The starting design was a 76-residue helical minibinder against a DUF4304 domain-containing protein from Eubacteriales. All structures and binding effects described here were predicted by computer, and none was measured in a laboratory.

Target sequence: MDKKIFKKALEEVFRKFGFQYESNAFYHDDGSIITVITLQKSNFSNSFYINFGFLIKEESPDMIYPKEYDSDVFGRFTLELNGECCQSIDLDTVIIDDLLSAVTQFMNINIKPVLEGCLAKYFEINPKAVHTMSLRAKKYFKFNLNSSGNR

Starting binder: RRRFEYPETTPPGLDAAAGAYEFMETLISGDPDPDDIDYFRKRAERLAKEYPDPEERAAFEAAVRENIEALREYLR

The two are predicted to dock like this:
Amino acid sequence: MDKKIFKKALEEVFRKFGFQYESNAFYHDDGSIITVITLQKSNFSNSFYINFGFLIKEESPDMIYPKEYDSDVFGRFTLELNGECCQSIDLDTVIIDDLLSAVTQFMNINIKPVLEGCLAKYFEINPKAVHTMSLRAKKYFKFNLNSSGNR
Amino acid sequence: RRRFEYPETTPPGLDAAAGAYEFMETLISGDPDPDDIDYFRKRAERLAKEYPDPEERAAFEAAVRENIEALREYLR
Repeated sequence: MDKKIFKKALEEVFRKFGFQYESNAFYHDDGSIITVITLQKSNFSNSFYINFGFLIKEESPDMIYPKEYDSDVFGRFTLELNGECCQSIDLDTVIIDDLLSAVTQFMNINIKPVLEGCLAKYFEINPKAVHTMSLRAKKYFKFNLNSSGNR
Repeated sequence: RRRFEYPETTPPGLDAAAGAYEFMETLISGDPDPDDIDYFRKRAERLAKEYPDPEERAAFEAAVRENIEALREYLR
């Protein structure tokens, strides 16, 4: 798959979820959380990774265009391709329809709840994410999760 | 086959060192590859900034650096 076709196809998916492209990243702002998605090229093969982050705007009011590693919560897309979970997308072998289906599935399960204002749902689905989040996010989510008691 | 083991010099019990353990344990459990090393470093640099005490920042960075070096050897 050509790199330009790959990036354009992913751009179309992310735009369907309300992302805008700025400064080599895709951004969504629901008013409280900035979600960033980036494409990382492998240093070892013709492959890409899709990385993401959630930034709590209240905690970082001056950071309008964060990178995913600057965010409070970060992660990487795990895609179901050919019955296997993978984080690396090999452009030499990937089929575009399978890629778009797998990316859309990840967006619907893991990202969309956050875009709709429910970051707590993300941690229910991904409980290990608490171990890679920022200290201030641990305090913020612990306070918000405990005080909301929402379910 | 072979399981990753944390370096013996990684201290338990400090808030910053405990944070480094949790960070590294989570990343390693995701079955990382060599491309992840630079990504993990960038994230660790972001997290280290949250420790305003220089000794805590140094402890966090040292624990991450030791675990990343061990991870490199494991991935070879």

The binder sat mainly on its second helix. At one end, Asp35 hydrogen-bonded to target Ser42, Asn43 and Tyr49, and Asp36 paired with target Arg76. In the middle, Arg43 bonded to the backbone of target Tyr69, Ser71, Asp72 and Thr132, while Glu50 met target Ser134 to Arg136 at the far end. The first helix rested against target His131 and Thr132.

Each candidate was made from the parent, the best design at that point, and compared with it. Substitutions are in the binder, and the residues they touch belong to the target.

## Candidate 1

In p.Glu22Leu + p.Asp33Glu + p.Tyr39Trp, Glu22 had touched His131 and paired with Lys138, Asp33 had bonded to Tyr49, and Tyr39 had lain against Asn51, Glu68 and Phe74. The candidate came out far ahead in the prediction and became the parent. In a shifted pose, Leu22 met His131 and Arg151, Glu33 added packing on Tyr49, and Trp39 covered Asn51, Phe74 and Arg76. Binder Leu27 also reached Phe74. The larger ring plausibly suited this aromatic and arginine surface, though no substitution could be credited alone.

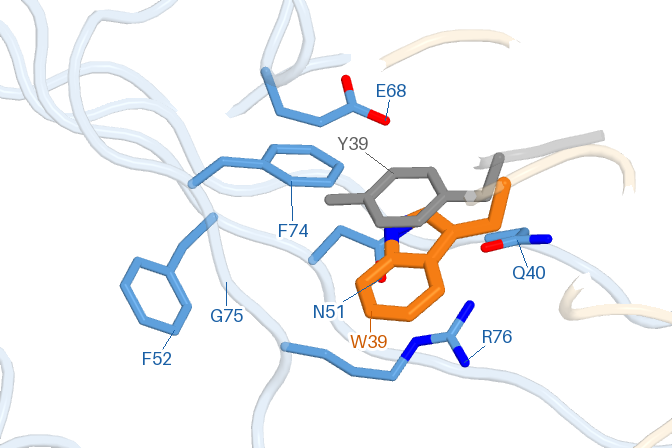
Binder p.Tyr39Trp by target Asn51, Phe74 and Arg76, with the old side chain gray, the new one orange and target residues blue. These views use one predicted model apiece and draw its polar contacts as dashes; the text goes by what most predictions agree on, which may be fewer bonds.

## Candidate 2

The pair p.Glu33Asp + p.Arg46Gln changed a Tyr49 contact and a second-helix arginine that touched Tyr69 and Asp70, near the like charge of Arg136. The prediction put it behind. The pose moved, Asp33 kept only its hydrogen bond, and Gln46 touched only Tyr69. Lost packing may have outweighed a new salt bridge from binder Glu50 to Arg136.

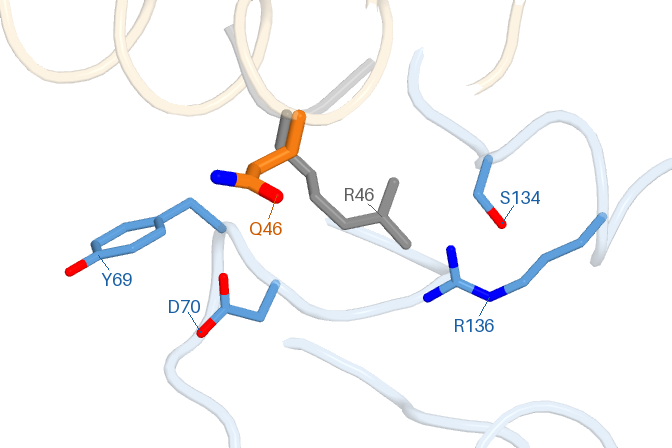
Binder p.Arg46Gln by target Tyr69, Asp70 and Arg136.

## Candidate 3

Before p.Phe23Glu + p.Glu25Ile + p.Leu47Phe, Phe23 had grazed His131 and Thr132, Glu25 had no steady partner, and Leu47 had rested on Ser134. This candidate fell far behind in the prediction, with no reliable placement on the target. Charge at position 23 or bulk at 47 could have been responsible.

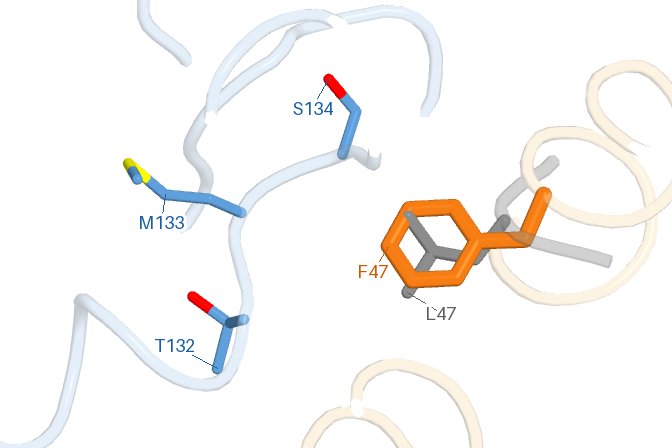
Binder p.Leu47Phe by target Thr132, Met133 and Ser134.

## Candidate 4

With p.Leu22Thr + p.Trp39Ile + p.Lys42Gln, the old contacts were Leu22 on His131 and Arg151, Trp39 on Asn51, Phe74 and Arg76, and Lys42 on Tyr69. It came out behind in the prediction. Thr22 only brushed His131, Gln42 stayed on Tyr69, and Ile39 met Glu68, Tyr69 and Phe74. The smaller side chains at 22 and 39 probably covered their patches less well.

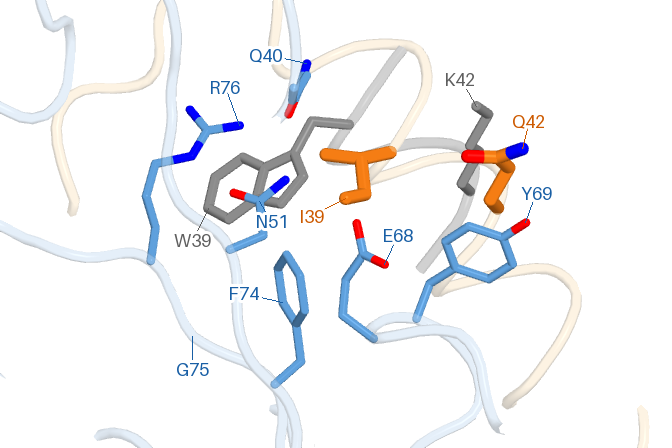
Binder p.Trp39Ile + p.Lys42Gln by target Tyr69, Phe74 and Arg76.

## Candidate 5

The set p.Leu27Met + p.Glu33Phe + p.Arg43Glu replaced Leu27 on Phe74 and Thr132, Glu33 on Tyr49, and the backbone-binding Arg43. The prediction placed it far behind, and its pose was uncertain. Glutamate cannot donate hydrogen bonds to backbone carbonyls as arginine does, making position 43 a likely contributor.

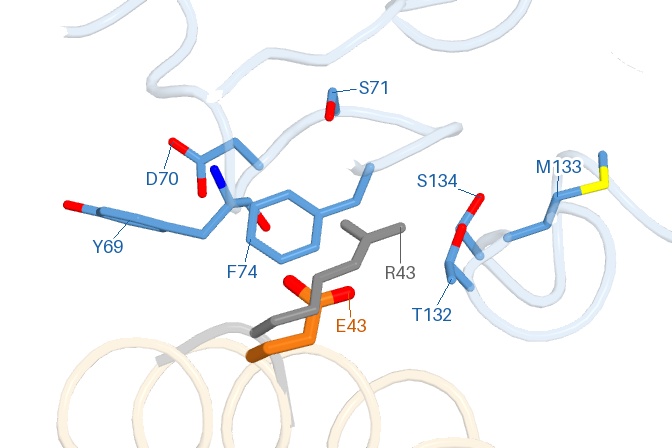
Binder p.Arg43Glu, overlaid on the parent's pose, by target Tyr69, Ser71 and Thr132.

## Candidate 6

In p.Glu25Trp + p.Arg43Leu, Glu25 had been free of steady contacts, while Arg43 had combined backbone bonds with packing on Tyr69 and Phe74. The result was behind the parent in the prediction. Trp25 found no partner, the pose shifted, and Leu43 kept the packing without the bonds. Hydrophobic contact alone apparently could not replace arginine's polar tip.

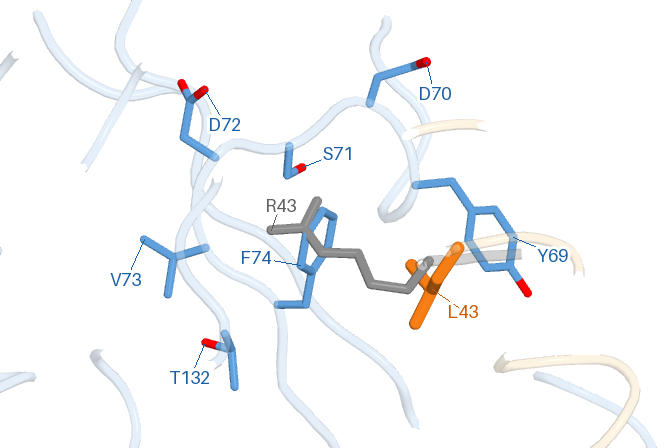
Binder p.Arg43Leu by target Tyr69, Ser71, Phe74 and Thr132.

## Candidate 7

The pair p.Glu25Ser + p.Arg46Ser altered the unengaged Glu25 and the arginine lying on Tyr69 and Asp70 near Arg136. It came out ahead in the prediction and was carried forward. Ser25 stayed unengaged, but Ser46 hydrogen-bonded to Asp70 and the Tyr69 backbone, and binder Glu50 gained a salt bridge to Arg136. Since the glutamine in candidate 2 had also removed the positive charge, serine's short-range hydrogen bonds were the likelier advantage.

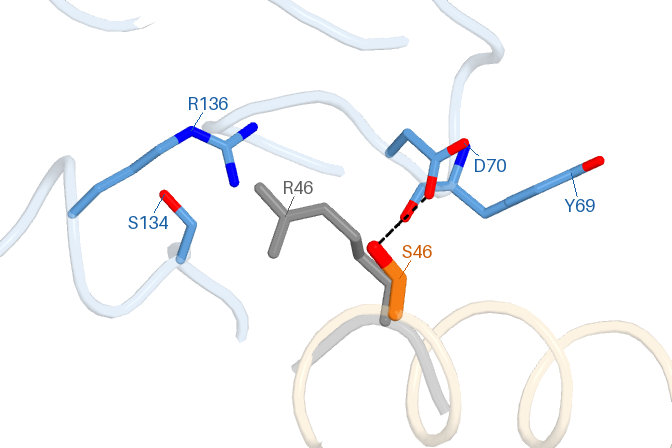
Binder p.Arg46Ser by target Tyr69, Asp70 and Arg136.

## Candidate 8

Ahead of p.Phe23Tyr + p.Trp39Arg + p.Leu47Met, Phe23 had touched Thr132, Trp39 had covered Phe74 and Arg76, and Leu47 had met Ser134. In the prediction this one finished far behind, without a dependable pose. Trading the indole for a positive charge beside Arg76 was one plausible cause.

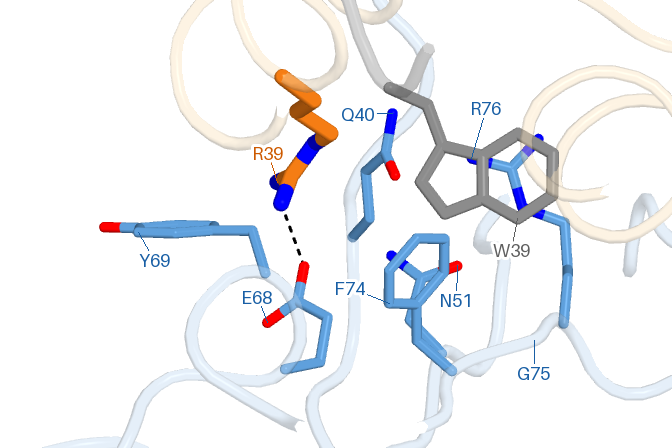
Binder p.Trp39Arg by target Phe74 and Arg76.

## Candidate 9

Both p.Phe23Tyr + p.Leu27Pro fell in the first helix, where Phe23 had touched Thr132 and Leu27 had grazed Gln87. The candidate came out behind in the prediction. Tyr23 held no steady contact, and Pro27 only skimmed Arg76. Losing the Thr132 contact may have mattered, as may proline's tendency to disrupt a helix.

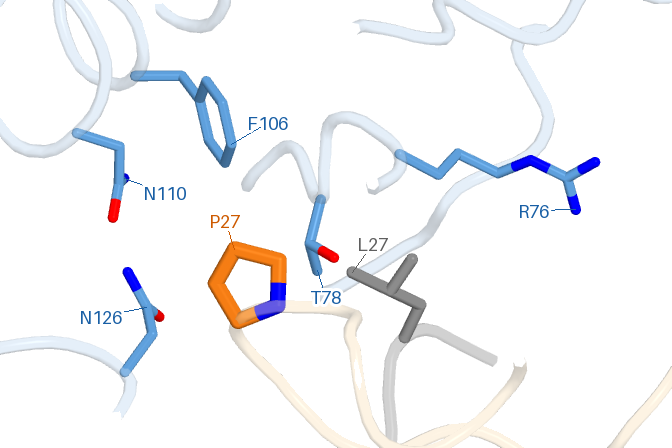
Binder p.Leu27Pro, with the parent overlaid on the new pose, by target Arg76 and Thr78.

## Candidate 10

Neither residue replaced in p.Gly19Ile + p.Ser29Glu, in the first helix and the following loop, had a steady target contact. The prediction came out about level, and the parent was kept. Ile19 brushed Lys138 and Glu29 found no partner, so the interface seemed little affected.

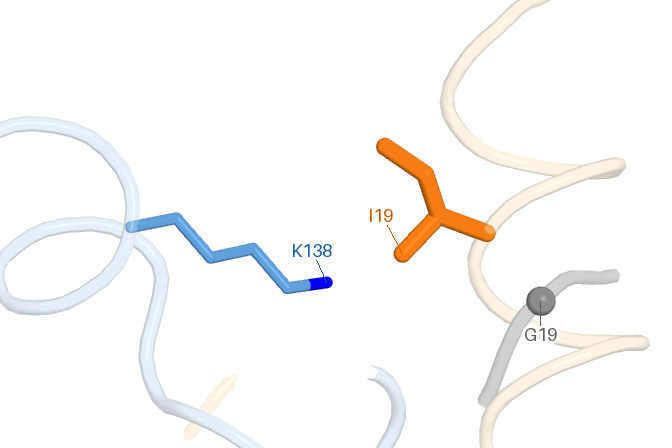
Binder p.Gly19Ile, with the parent overlaid on the new pose, by target Lys138.

## Candidate 11

The set p.Asp35Leu + p.Arg43Lys + p.Glu50Lys spanned the second helix, changing the partners of Ser42 and Tyr49, the backbone around Tyr69, and Arg136, respectively. It landed far behind in the prediction and could not be placed with confidence. Leucine lacks a polar group, lysine offers fewer hydrogen bonds than arginine, and Lys50 could repel Arg136, so any of them may have contributed.

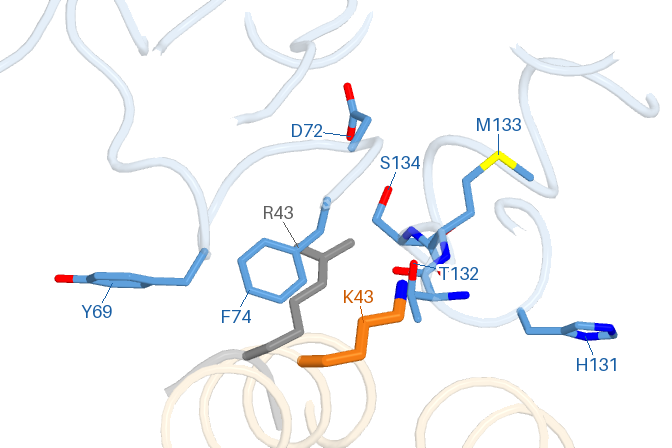
Binder p.Arg43Lys, overlaid on the parent's pose, by target Tyr69, Asp72 and Thr132.

## Candidate 12

In p.Thr26Asn + p.Pro34Phe, Thr26 had lightly touched Lys128, and Pro34 had opened the second helix against Phe44. The prediction left it far behind, with no trustworthy pose. Proline suits the start of a helix, and a bulky ring there may have disturbed the neighbouring Asp35 bonds, though Asn26 could not be excluded.

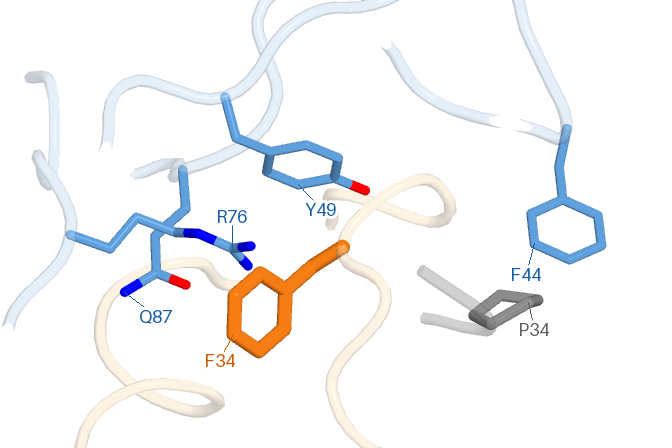
Binder p.Pro34Phe, overlaid on the parent's pose, by target Phe44 and Tyr49.

## Candidate 13

The pair p.Tyr6Ala + p.Asn67Tyr changed a residue in the opening loop and one in the third helix, neither in steady contact with the target. It came out far ahead in the prediction and became the parent. Neither new residue engaged the target either. Binder Thr26 regained Thr132, and Arg43 lost its Asp72 backbone bond. These contacts did not explain the gain, which may have arisen within the binder's own fold.

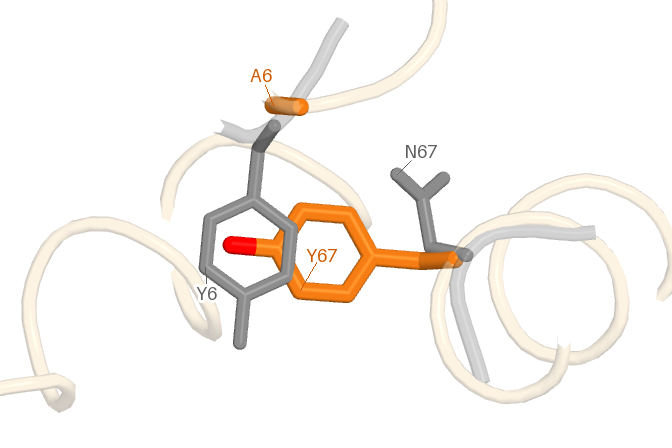
Binder p.Tyr6Ala + p.Asn67Tyr, with no target residue close enough to draw.

## Candidate 14

Two conservative substitutions, p.Asp35Glu + p.Lys42Arg, changed the aspartate bonded to Ser42, Asn43 and Tyr49 and the lysine on Tyr69. They came out behind in the prediction. Arg42 stayed on Tyr69, and Glu35 kept its contacts except the Asn43 backbone bond. That loop seemed to fit aspartate's shorter reach.

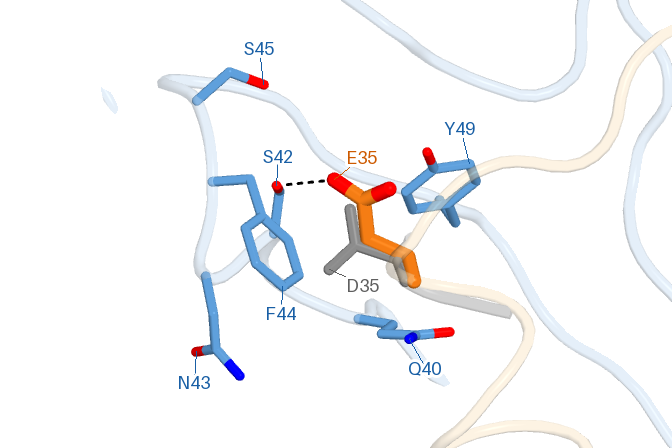
Binder p.Asp35Glu by target Ser42, Asn43, Phe44 and Tyr49.

## Candidate 15

Before p.Phe23Gln + p.Thr26Asn + p.Ser46Arg, Phe23 had skimmed His131 and Thr132, Thr26 had touched Lys128 and Thr132, and Ser46 had bonded to Tyr69 and Asp70. The prediction put this candidate far behind. Gln23 bonded to the Met133 backbone, Asn26 moved to His131, and Arg46 paired with Asp72. However, Arg46 again sat near Arg136, which lost its salt bridge to binder Glu50, so repulsion may have contributed.

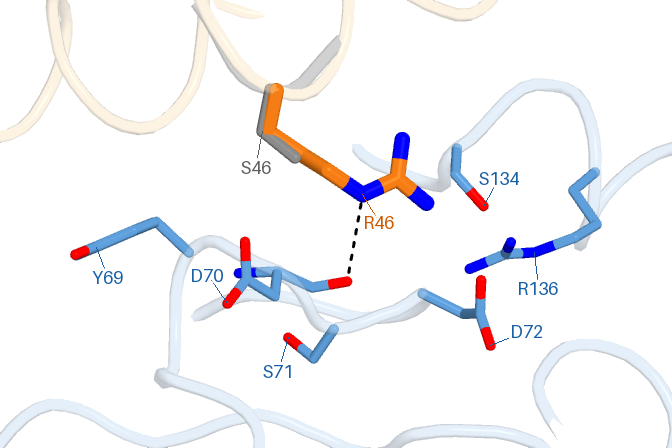
Binder p.Ser46Arg by target Asp70, Asp72 and Arg136.

## Candidate 16

The set p.Glu33Gln + p.Lys42Tyr + p.Tyr51Gln replaced residues resting on Tyr49, Tyr69 and Leu135, respectively. It trailed far behind in the prediction. Tyr42 kept Tyr69, but Gln33 scarcely reached Tyr49, Gln51 left Leu135, and binder Glu50 lost its Arg136 backbone bond. The interface had probably loosened at both ends.

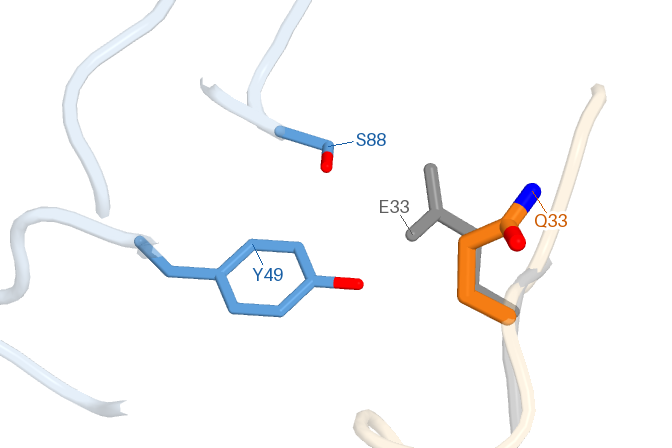
Binder p.Glu33Gln by target Tyr49 and Ser88.

## Candidate 17

In p.Arg43His + p.Ser46Arg, Arg43 had bonded to the backbone of Tyr69, Ser71 and Thr132, and Ser46 to Tyr69 and Asp70. The pair came out far behind in the prediction. The pose shifted, His43 bonded to Glu68 instead, and Arg46 lay close to Arg136. Histidine was probably too short for the backbone site, with repulsion at 46 a possible added cost.

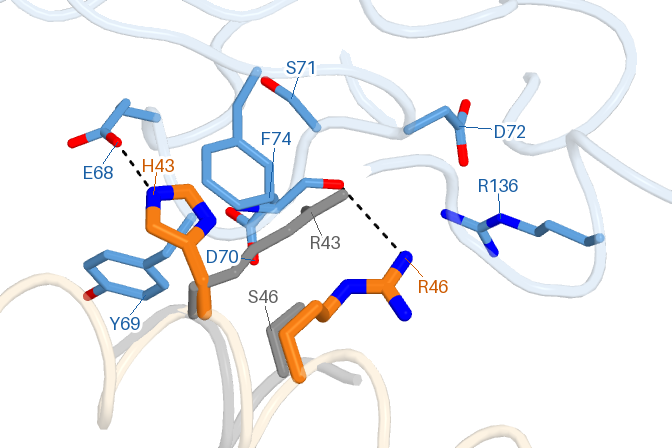
Binder p.Arg43His + p.Ser46Arg by target Glu68, Tyr69, Asp70 and Arg136.

## Candidate 18

The pair p.Arg43Gln + p.Glu50Asp shortened the backbone-binding arginine and the glutamate spanning Ser134 to Arg136. The predicted outcome was far behind the parent. Gln43 only packed on Tyr69 and Phe74. Asp50 kept the salt bridge but lost Ser134 and the Arg136 backbone bond, and binder Ser46 let go of Asp70. Reach appeared to matter as well as polarity.

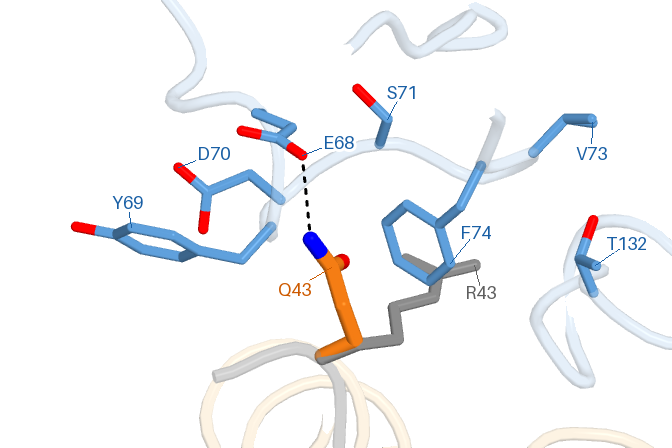
Binder p.Arg43Gln by target Tyr69, Ser71, Phe74 and Thr132.

## Candidate 19

With p.Thr26Gln + p.Lys42Phe + p.Leu47Thr, the old contacts were Thr26 on Lys128 and Thr132, Lys42 on Tyr69, and Leu47 on Ser134. It came out far behind in the prediction. In a shifted pose, Gln26 only grazed Lys128, Phe42 stayed on Tyr69, and Thr47 moved to Leu135. Binder Leu22 also lost His131, suggesting a less well seated first helix.

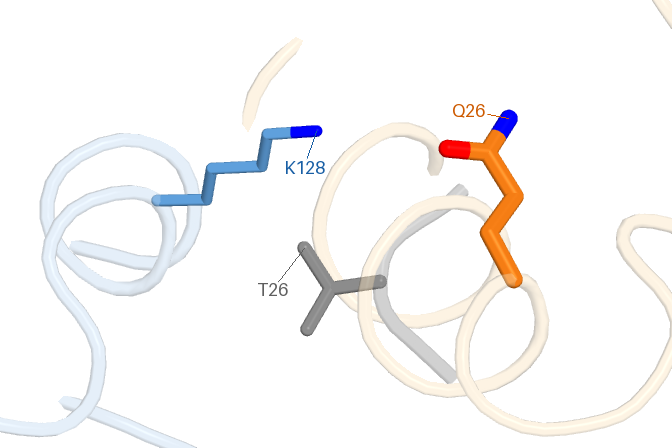
Binder p.Thr26Gln, with the parent overlaid on the new pose, by target Lys128.

## The best design and what the target wants

Candidate 13 was the best overall, far ahead of the start in the prediction and with a confidently modelled interface. It carried p.Tyr6Ala + p.Glu22Leu + p.Glu25Ser + p.Asp33Glu + p.Tyr39Trp + p.Arg46Ser + p.Asn67Tyr.

Final binder: RRRFEAPETTPPGLDAAAGAYLFMSTLISGDPEPDDIDWFRKRAESLAKEYPDPEERAAFEAAVREYIEALREYLR

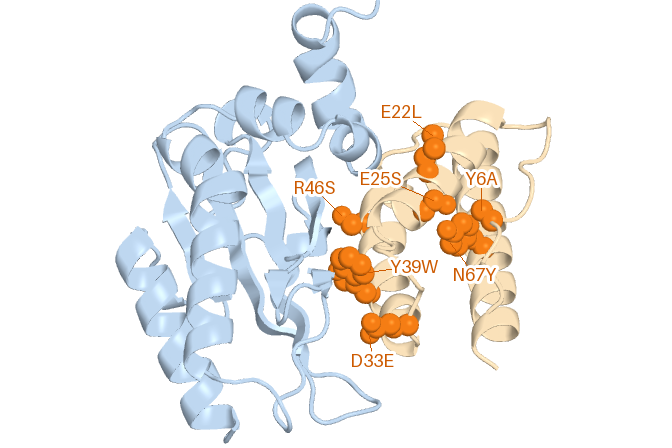
The final complex, with the target pale blue, the binder pale orange and side chains changed from the start as orange spheres.

Because substitutions always came in groups, preferences at single positions remained inferences. The predictions favored a second helix with three polar anchors: Asp35 at the target's Ser42 loop and Tyr49, Arg43 on the backbone of Tyr69, Ser71 and Thr132, and Glu50 along Ser134 to Arg136. Between them, they favored a broad aromatic at 39 over Phe74 and Arg76, and a small hydrogen-bonding serine at 46 beside Asp70. Around these, the best design had Glu33 on Tyr49, Pro34 on Phe44, Asp36 paired with Arg76, Leu47 on Ser134 and Tyr51 on Leu135, with Leu22, Thr26 and Leu27 seating the first helix. Positions 6 and 67 appeared to matter without touching the target.

The predictions disfavored every candidate that replaced Arg43, as well as those that changed the length of the acids at 35 or 50, put proline in the first helix, or brought positive charge near target Arg76 or Arg136.